A nanobody and a UPF0033 domain, one mutant at a time

The target was a UPF0033 domain-containing protein from Bacillota, and the binder was a 126-residue nanobody (VHH).

Target sequence: MKEVDARGLSCPEPLMLTAEALKKFKEPVKVLVTEPHQKMNVEKYARDHGRKAASSETEDGFAVMIE

Starting design: EVQLVESGGGVVQPGGSLRLSCAASGFTIRNDNLHWVRQAPGKGPEWVSSIIGSGDVTLYADSVKGRFTISRDNSKNTLYLQMNSLRPEDTALYYCARVEILYTDGVLRASPIEYSSQGTLVTVSS

Predicted starting complex, target first:
């Protein structure tokens, strides 16, 4: 239930915030991004670090749920 | 007062090396997210490299991967960019930048980017 708001940011800030969140929180994390490539990069990062990730479309972009 | 002061730029031939430094004051770089950004004449800013949090994660733009190395020395409160195998397209004004991570109301956000004010010029020409 922790949230990362990376909407409106550009490379590498969404990934930077995701990395910080995953170090800080072991609970599930929701990452909000604007662009499809940002969503894909966040998903890959989470999976590369042993976490499950799934995404969905939102009104203003994407949400990546990391467990 | 928070300040970032970069140095180490110069003129170098293609294939050469330079090491840029960015000395921080008014804050401790130990746990901050720090970046190198460059701006070529007549172009917009281009992200180059980042070192994130405790330094466990380093990130590079594809254009510099394998040639540039970001690092920091916490005892000197200084960020570095080692640039090897330099190419003419690396010619630019190089800035360091800081992003503070904010955690409010259960949400992690980034502060606006704080750039160094002057930049250090790297010119790669034969």
């Amino acid at each position: 239930m922790k949230e990362v708001d990376a909407r409106g940011l550009s490379c590498p800030e969404p990934l930077m915030l995701t990395a910080e969140a995953l170090k800080k929180f072991k609970e599930p994390v929701k990452v909000l991004v604007t662009e499809p490539h940002q969503k894909m990069n966040v998903e890959k990062y989470a999976r590369d670090h042993g976490r499950k990730a799934a995404s969905s479309e939102t009104e203003d972009g994407f949400a990546v749920m990391i467990e | 007062e928070v300040q970032l002061v970069e140095s180490g730029g110069g003129v170098v031939q293609p294939g050469g090396s330079l090491r840029l430094s960015c000395a921080a004051s008014g804050f401790t770089i130990r746990n901050d997210n720090l970046h190198w950004v460059r701006q070529a004449p007549g172009k917009g800013p281009e992200w180059v490299s980042s070192i994130i949090g405790s330094g466990d994660v380093t990130l590079y733009a594809d254009s510099v991967k394998g040639r540039f190395t970001i690092s920091r020395d916490n005892s000197k409160n200084t960020l570095y960019l080692q640039m090897n195998s330099l190419r003419p397209e690396d010619t630019a004004l190089y800035y360091c930048a800081r992003v503070e991570i904010l955690y409010t109301d259960g949400v992690l956000r980034a502060s606006p980017i704080e750039y160094s004010s002057q930049g250090t010029l790297v010119t790669v020409s034969s």

All structures and binding effects here were model predictions, and experiments might show something different. Numbering is sequential along each chain and follows no antibody scheme. Target residues are labelled as such, and all others are the nanobody's.

The starting design lay across a helix and a strand of the target. At the helix, N33, I52 and V99 gathered around target M16, I101 rested against target L17 and E20, and S54 and D56 made polar contacts with target K23. W47 met target P12 in the preceding loop. At the strand, G106 and L108 formed backbone hydrogen bonds with target E3, and L108 also with target D5, which had a salt bridge to R109. Nearby, Y103 reached target K2 and F25. Each mutant was made from the best design so far, called the reference, and compared with it.

1. The first mutant combined I52→V, V99→T and Y103→D. I52 and V99 had leaned on target M16, while Y103 had hydrogen-bonded to target K2 and lain against target F25. The prediction flagged a possible no-op for affinity, so the reference stayed. V52 touched target M16 and E20, T99 made only faint contact, and D103 disengaged. S54 lost its hydrogen bond, but new packing of L59 against target M16 and Y45 may have offset the losses.

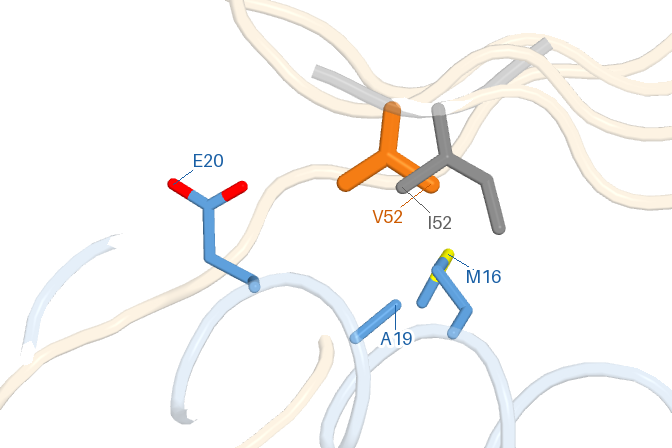
I52→V near target M16, A19 and E20, with the old side chain gray, the new one orange and target residues blue. Dashes in these pictures mark polar contacts in a single prediction; the text follows the consensus of the predictions, so the two can differ.

2. G106→E added a side chain where glycine had bonded to the backbone of target E3. Its predicted effect on binding was a probable impairment, and it was dropped. E106 kept the backbone bond and formed a salt bridge with target K2, which lost its hydrogen bond from Y103. Glycine's conformational freedom may have been worth more than the new charge pair.

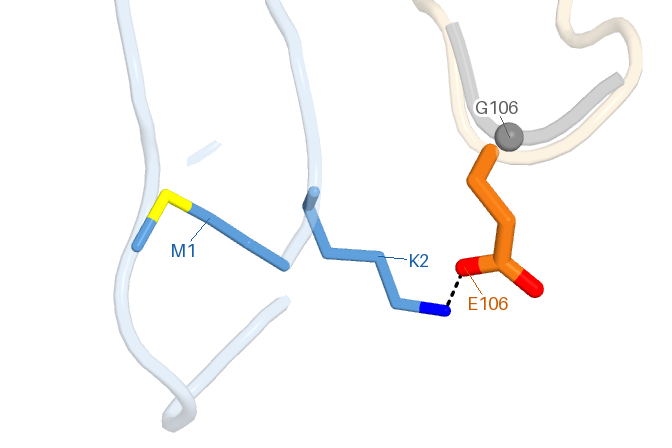
G106→E beside target M1 and K2.

3. G53→D, S54→F and V57→K came together. G53 had grazed target E20 and K23, S54 had hydrogen-bonded to that lysine, and V57 had brushed target Y45. Binding-wise, the mutant was predicted to be impaired, and it was set aside. It could not be placed reliably on the target, so no contacts explained the result, though repulsion between D53 and target E20 was plausible.

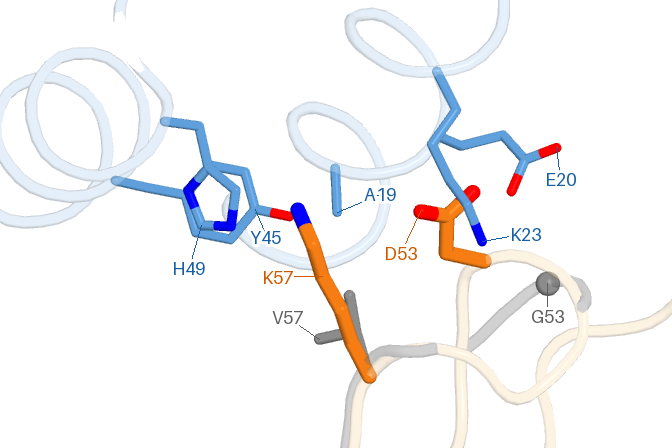
G53→D and V57→K, laid onto the reference's pose, with target A19, E20, K23, Y45 and H49.

4. S54→R replaced the serine bonded to target K23 with a long, positive side chain. Going by the prediction, I'd call it neutral for binding, and the reference stood. R54 found no lasting partner, which suggested that the serine's hydrogen bond had contributed little.

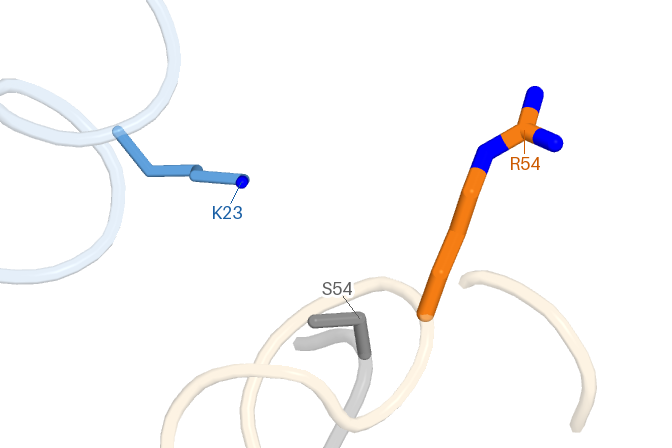
S54→R beside target K23.

5. I52→M exchanged a branched side chain resting on target M16 for a longer, more flexible one. The short version of the prediction was likely better binding, and this mutant became the reference. M52 reached target A19 and E20, S50 and L59 closed against target M16, and H35 gained a hydrogen bond to target E13. Methionine may have let the whole face settle more snugly along the helix.

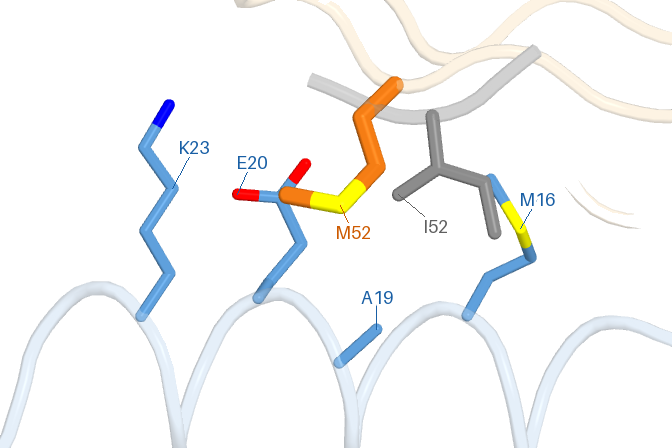
I52→M among target M16, A19, E20 and K23.

6. The next mutant carried I51→L, D56→K and Y103→L. I51 had skimmed target M16, D56 had formed a salt bridge with target K23, and Y103 had rested on target F25. These mutations left the nanobody a much weaker predicted binder and were discarded. L103 still met target F25, but L51 and K56 held nothing, and N33, H35 and S50 lost contacts with the helix. Placing one lysine near another was a likely cost, although that mutation was not tested alone.

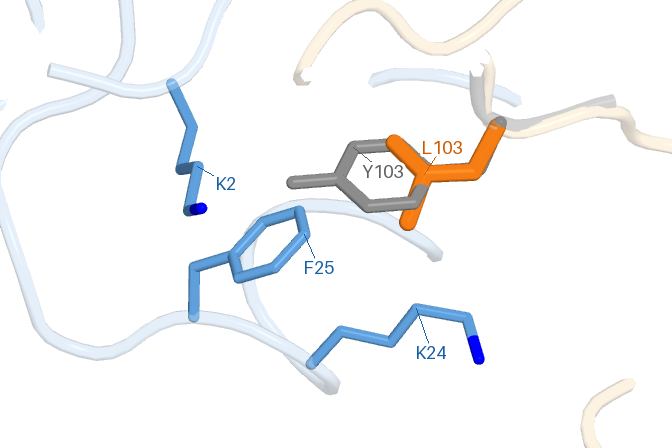
Y103→L near target K2, K24 and F25.

7. G53→P put a rigid ring where glycine had lightly touched target E20. The prediction flagged a possible affinity gain, and P53 joined M52 in the reference. Proline itself still only grazed target E20, while H35 gained packing against target E13 and A110 against target L9, and W47 lost contact with target C11. Proline restricts the backbone, so it may have steadied the loop in a useful shape.

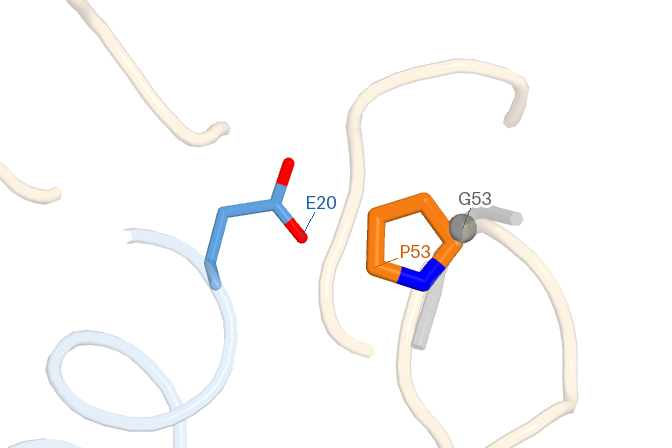
G53→P beside target E20.

8. H35→R, M52→W and S54→Q were tried together. H35 had contacted target P12, E13 and M16, M52 had covered target A19 and E20, and S54 had bonded to target K23. The modelled effect on binding was a probable large impairment, so none was kept. R35 formed a salt bridge with target E13 and W52 a hydrogen bond with target E20, but N33 lost its bond to target E13, and S50 and L59 left target M16. The bulkier residues may have displaced their neighbours.

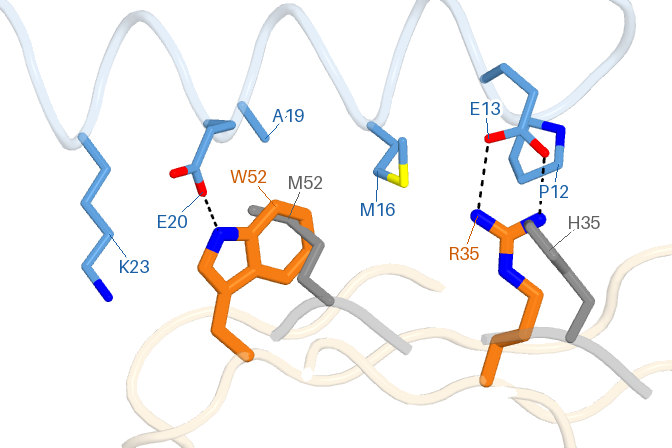
M52→W and H35→R with target P12, E13, M16, A19, E20 and K23.

9. I101→A shortened the side chain lying against target L17 and E20. In computed binding, this mutant was severely impaired, and I101 stayed. Alanine scarcely reached either residue, and H35 lost its packing against target E13 and M16, although W47 and L59 gained contacts. As a lone mutation, it gave good reason to think that isoleucine's hydrophobic bulk filled an important space.

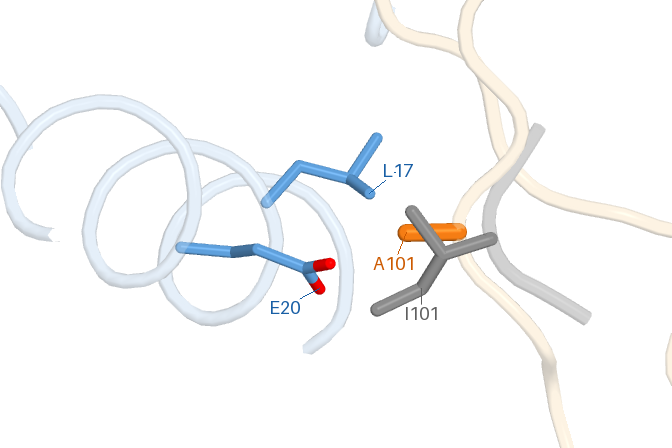
I101→A facing target L17 and E20.

10. V57→W, Y103→W and L108→W introduced three tryptophans. V57 had lacked a regular partner, Y103 had met target K2 and F25, and the L108 side chain had sat among target V4, L17, E20 and A21. I'd call this a heavy loser for predicted binding, and the reference held. W57 spread over the helix and W103 kept its neighbours, but W108 traded target L17 and A21 for target K24 and F25, and I101 lost target E20. Crowding was a plausible cause.

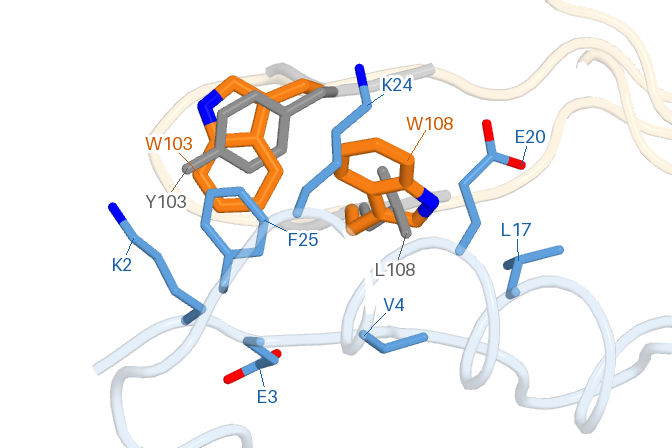
L108→W and Y103→W with target K2, E3, V4, L17, E20, K24 and F25.

11. This mutant combined I51→R, S54→R and R109→N. I51 had brushed target M16, S54 had bonded to target K23, and R109 had paired with target D5. In short, the model pointed to much worse binding, and the set was dropped. No dependable placement emerged. Since S54→R had been neutral in an earlier reference, suspicion fell on removing the R109 charge or putting a charge at the normally inward-facing position 51.

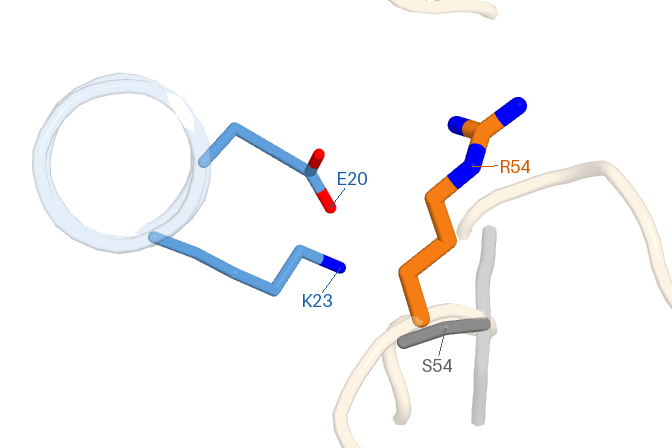
S54→R with target E20 and K23.

12. D56→G, L59→I and L108→Y followed. D56 had paired with target K23, L59 had touched target P12 and M16, and L108 had spanned strand and helix. The trio left the nanobody a far weaker binder in the model and was not kept. G56 lost the salt bridge, I59 retained both partners, and Y108 kept its backbone bonds while exchanging target L17 for target F25. H35 also lost packing against the helix, so several costs may have added up.

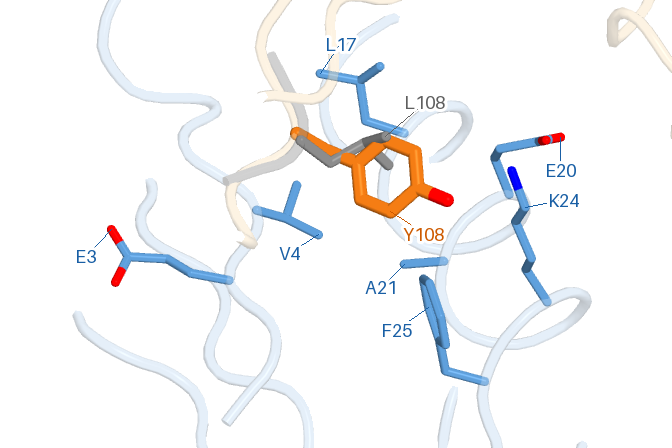
L108→Y among target E3, V4, L17, E20, A21, K24 and F25.

13. N33→M, I101→W and G106→Y altered three contact points. N33 had engaged target E13 and M16, I101 target L17 and E20, and G106 the backbone of target E3. The prediction flagged a possible large affinity loss, and the reference was retained. The binding position was too uncertain for contacts to be read. Overfilling position 101 or losing glycine at 106 could each have contributed.

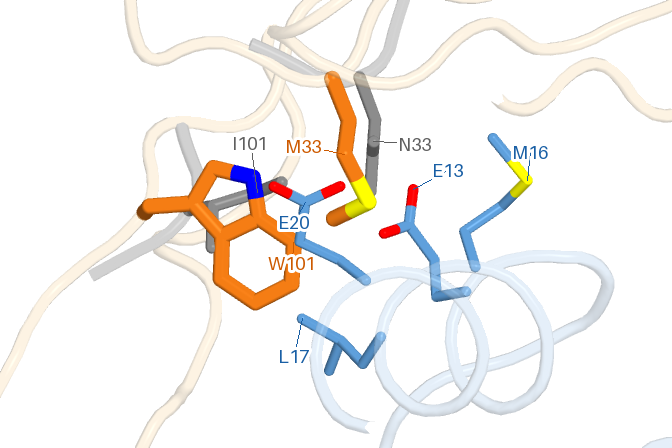
I101→W and N33→M with target E13, M16, L17 and E20.

14. D56→G, now alone, removed the carboxylate paired with target K23. The computed result was a probable impairment of binding, so D56 remained. Glycine made no persistent contact, and H35 lost packing against target E13. The salt bridge therefore seemed useful, though the steeper fall in mutant 12 suggested a further cost from its other mutations.

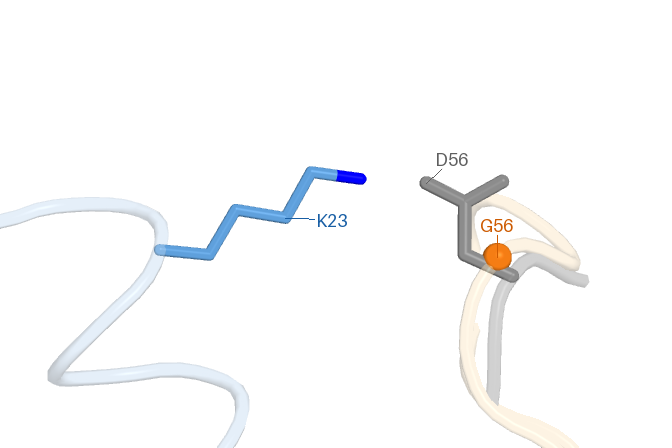
D56→G beside target K23.

15. G106→T placed a branched side chain on the residue bonded to the backbone of target E3. Binding-wise, the mutant was predicted to be greatly impaired, and it was discarded. The backbone bond survived, but Y103 moved from target F25 to target E20 and K24, D105 gained a backbone hydrogen bond to target K2, and V107 left target E3. Together with G106→E, this suggested a loop shape best served by glycine.

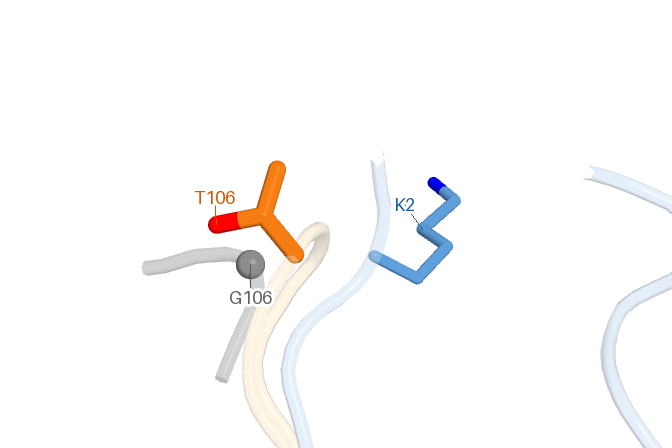
G106→T beside target K2.

16. L108→F enlarged the side chain nestled among target V4, L17, E20 and A21. I'd call it neutral for predicted binding, and leucine stayed. F108 preserved the backbone bonds and gave up target L17 while reaching target K24 and F25, apparently an even trade. An aromatic ring could thus fit, whereas tryptophan and tyrosine had appeared only with other mutations and could not be judged separately.

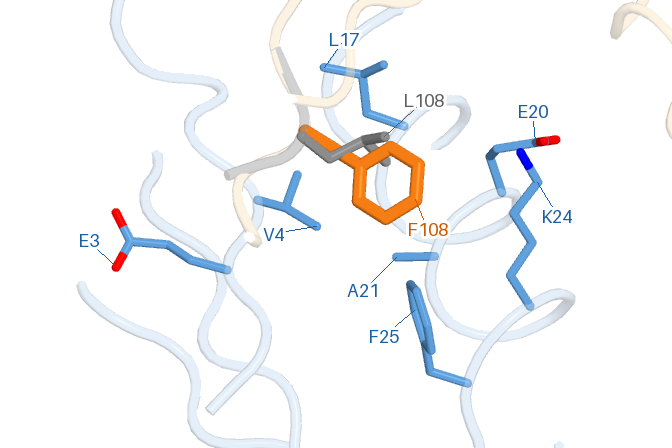
L108→F among target E3, V4, L17, E20, A21, K24 and F25.

17. N33→F, M52→I and S54→D all faced the helix. N33 had bonded to target E13 and touched target M16, M52 had covered target A19 and E20, and S54 had bonded to target K23. The short version was likely better binding in the model, and all three entered the reference. F33 lay across target M16, L17 and E20, I52 met target M16 and K23, and D54 formed a salt bridge with that lysine. P53 and L59 gained packing while H35 and I101 lost some. Broader hydrophobic cover and the added charge pair may both have helped, but neither was isolated.

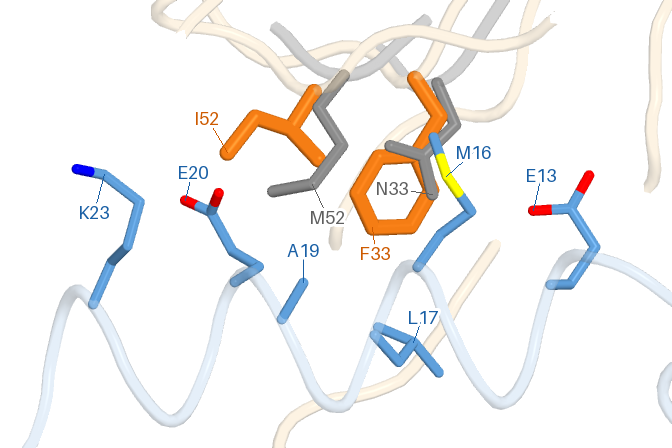
N33→F and M52→I with target E13, M16, L17, A19, E20 and K23.

18. I29→F changed a residue with no consistent hold on the target. It left the nanobody about as good a predicted binder and was not adopted. F29 also stayed clear of the target, probably explaining the indifference, although I52 lost its contact with target M16.

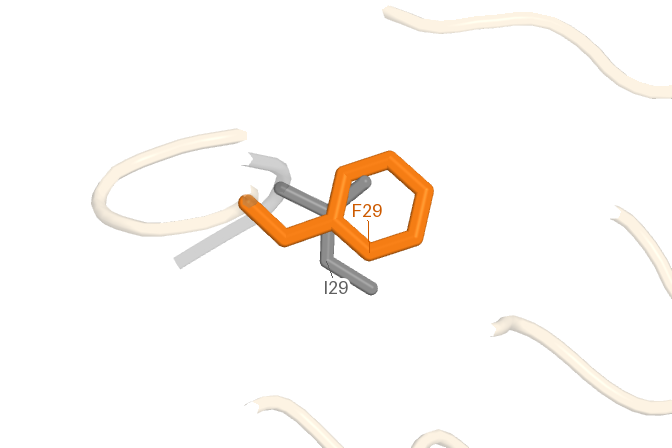
I29→F, with no target residue close enough to be drawn.

19. D54→W, L59→Q and V99→Y were combined. D54 had paired with target K23, L59 had covered target L15 and M16, and V99 had touched target E13. The prediction flagged a possible large loss of affinity, and the reference stood. Y99 gained a hydrogen bond to target E13, but W54 met target K23 without a salt bridge, Q59 rested only on target P12, and I52 and P53 each lost a contact. Giving up both charge pairing and hydrophobic cover probably outweighed the new bond.

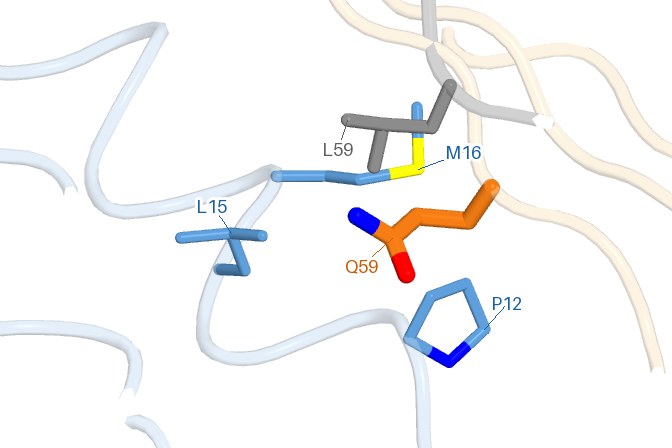
L59→Q near target P12, L15 and M16.

The best design overall was mutant 17, which had a confidently modelled interface and was predicted to bind far better than the start. It carried N33→F, G53→P and S54→D, with position 52 back at isoleucine.

Final design: EVQLVESGGGVVQPGGSLRLSCAASGFTIRNDFLHWVRQAPGKGPEWVSSIIPDGDVTLYADSVKGRFTISRDNSKNTLYLQMNSLRPEDTALYYCARVEILYTDGVLRASPIEYSSQGTLVTVSS

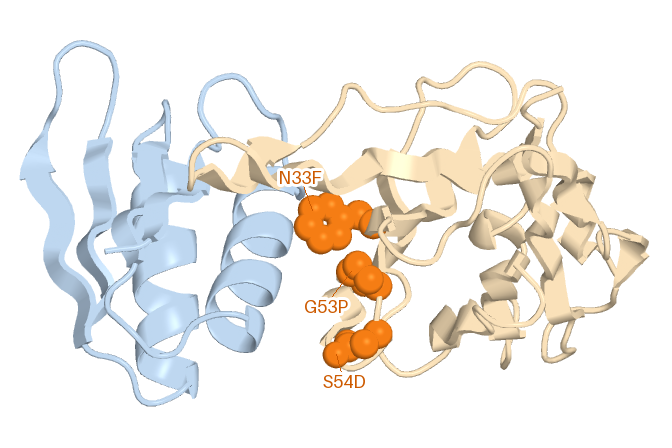
The whole final complex, with the target pale blue, the binder pale orange and side chains that differ from the start as orange spheres.

Along the helix, the predictions favored hydrophobic cover over target M16, L17 and the aliphatic part of target E20. Phenylalanine at 33, isoleucine at 101 and leucine at 59 supplied it, with methionine or isoleucine at 52 depending on the neighbours. They also favored proline at 53 and negative charge facing target K23, with more direct evidence for D56 than for D54. In the best design, H35 bonded to target E13 and W47 covered target P12.

Along the strand, the predictions favored glycine at 106 and leucine or phenylalanine at 108, with that residue's backbone paired to target E3 and D5 and with R109 beside the latter. They argued against shrinking I101 to alanine, giving position 106 a side chain, removing the charge at 56, or crowding several very large residues into the interface. A new salt bridge or hydrogen bond was no guarantee of better predicted binding when the contacts around it suffered.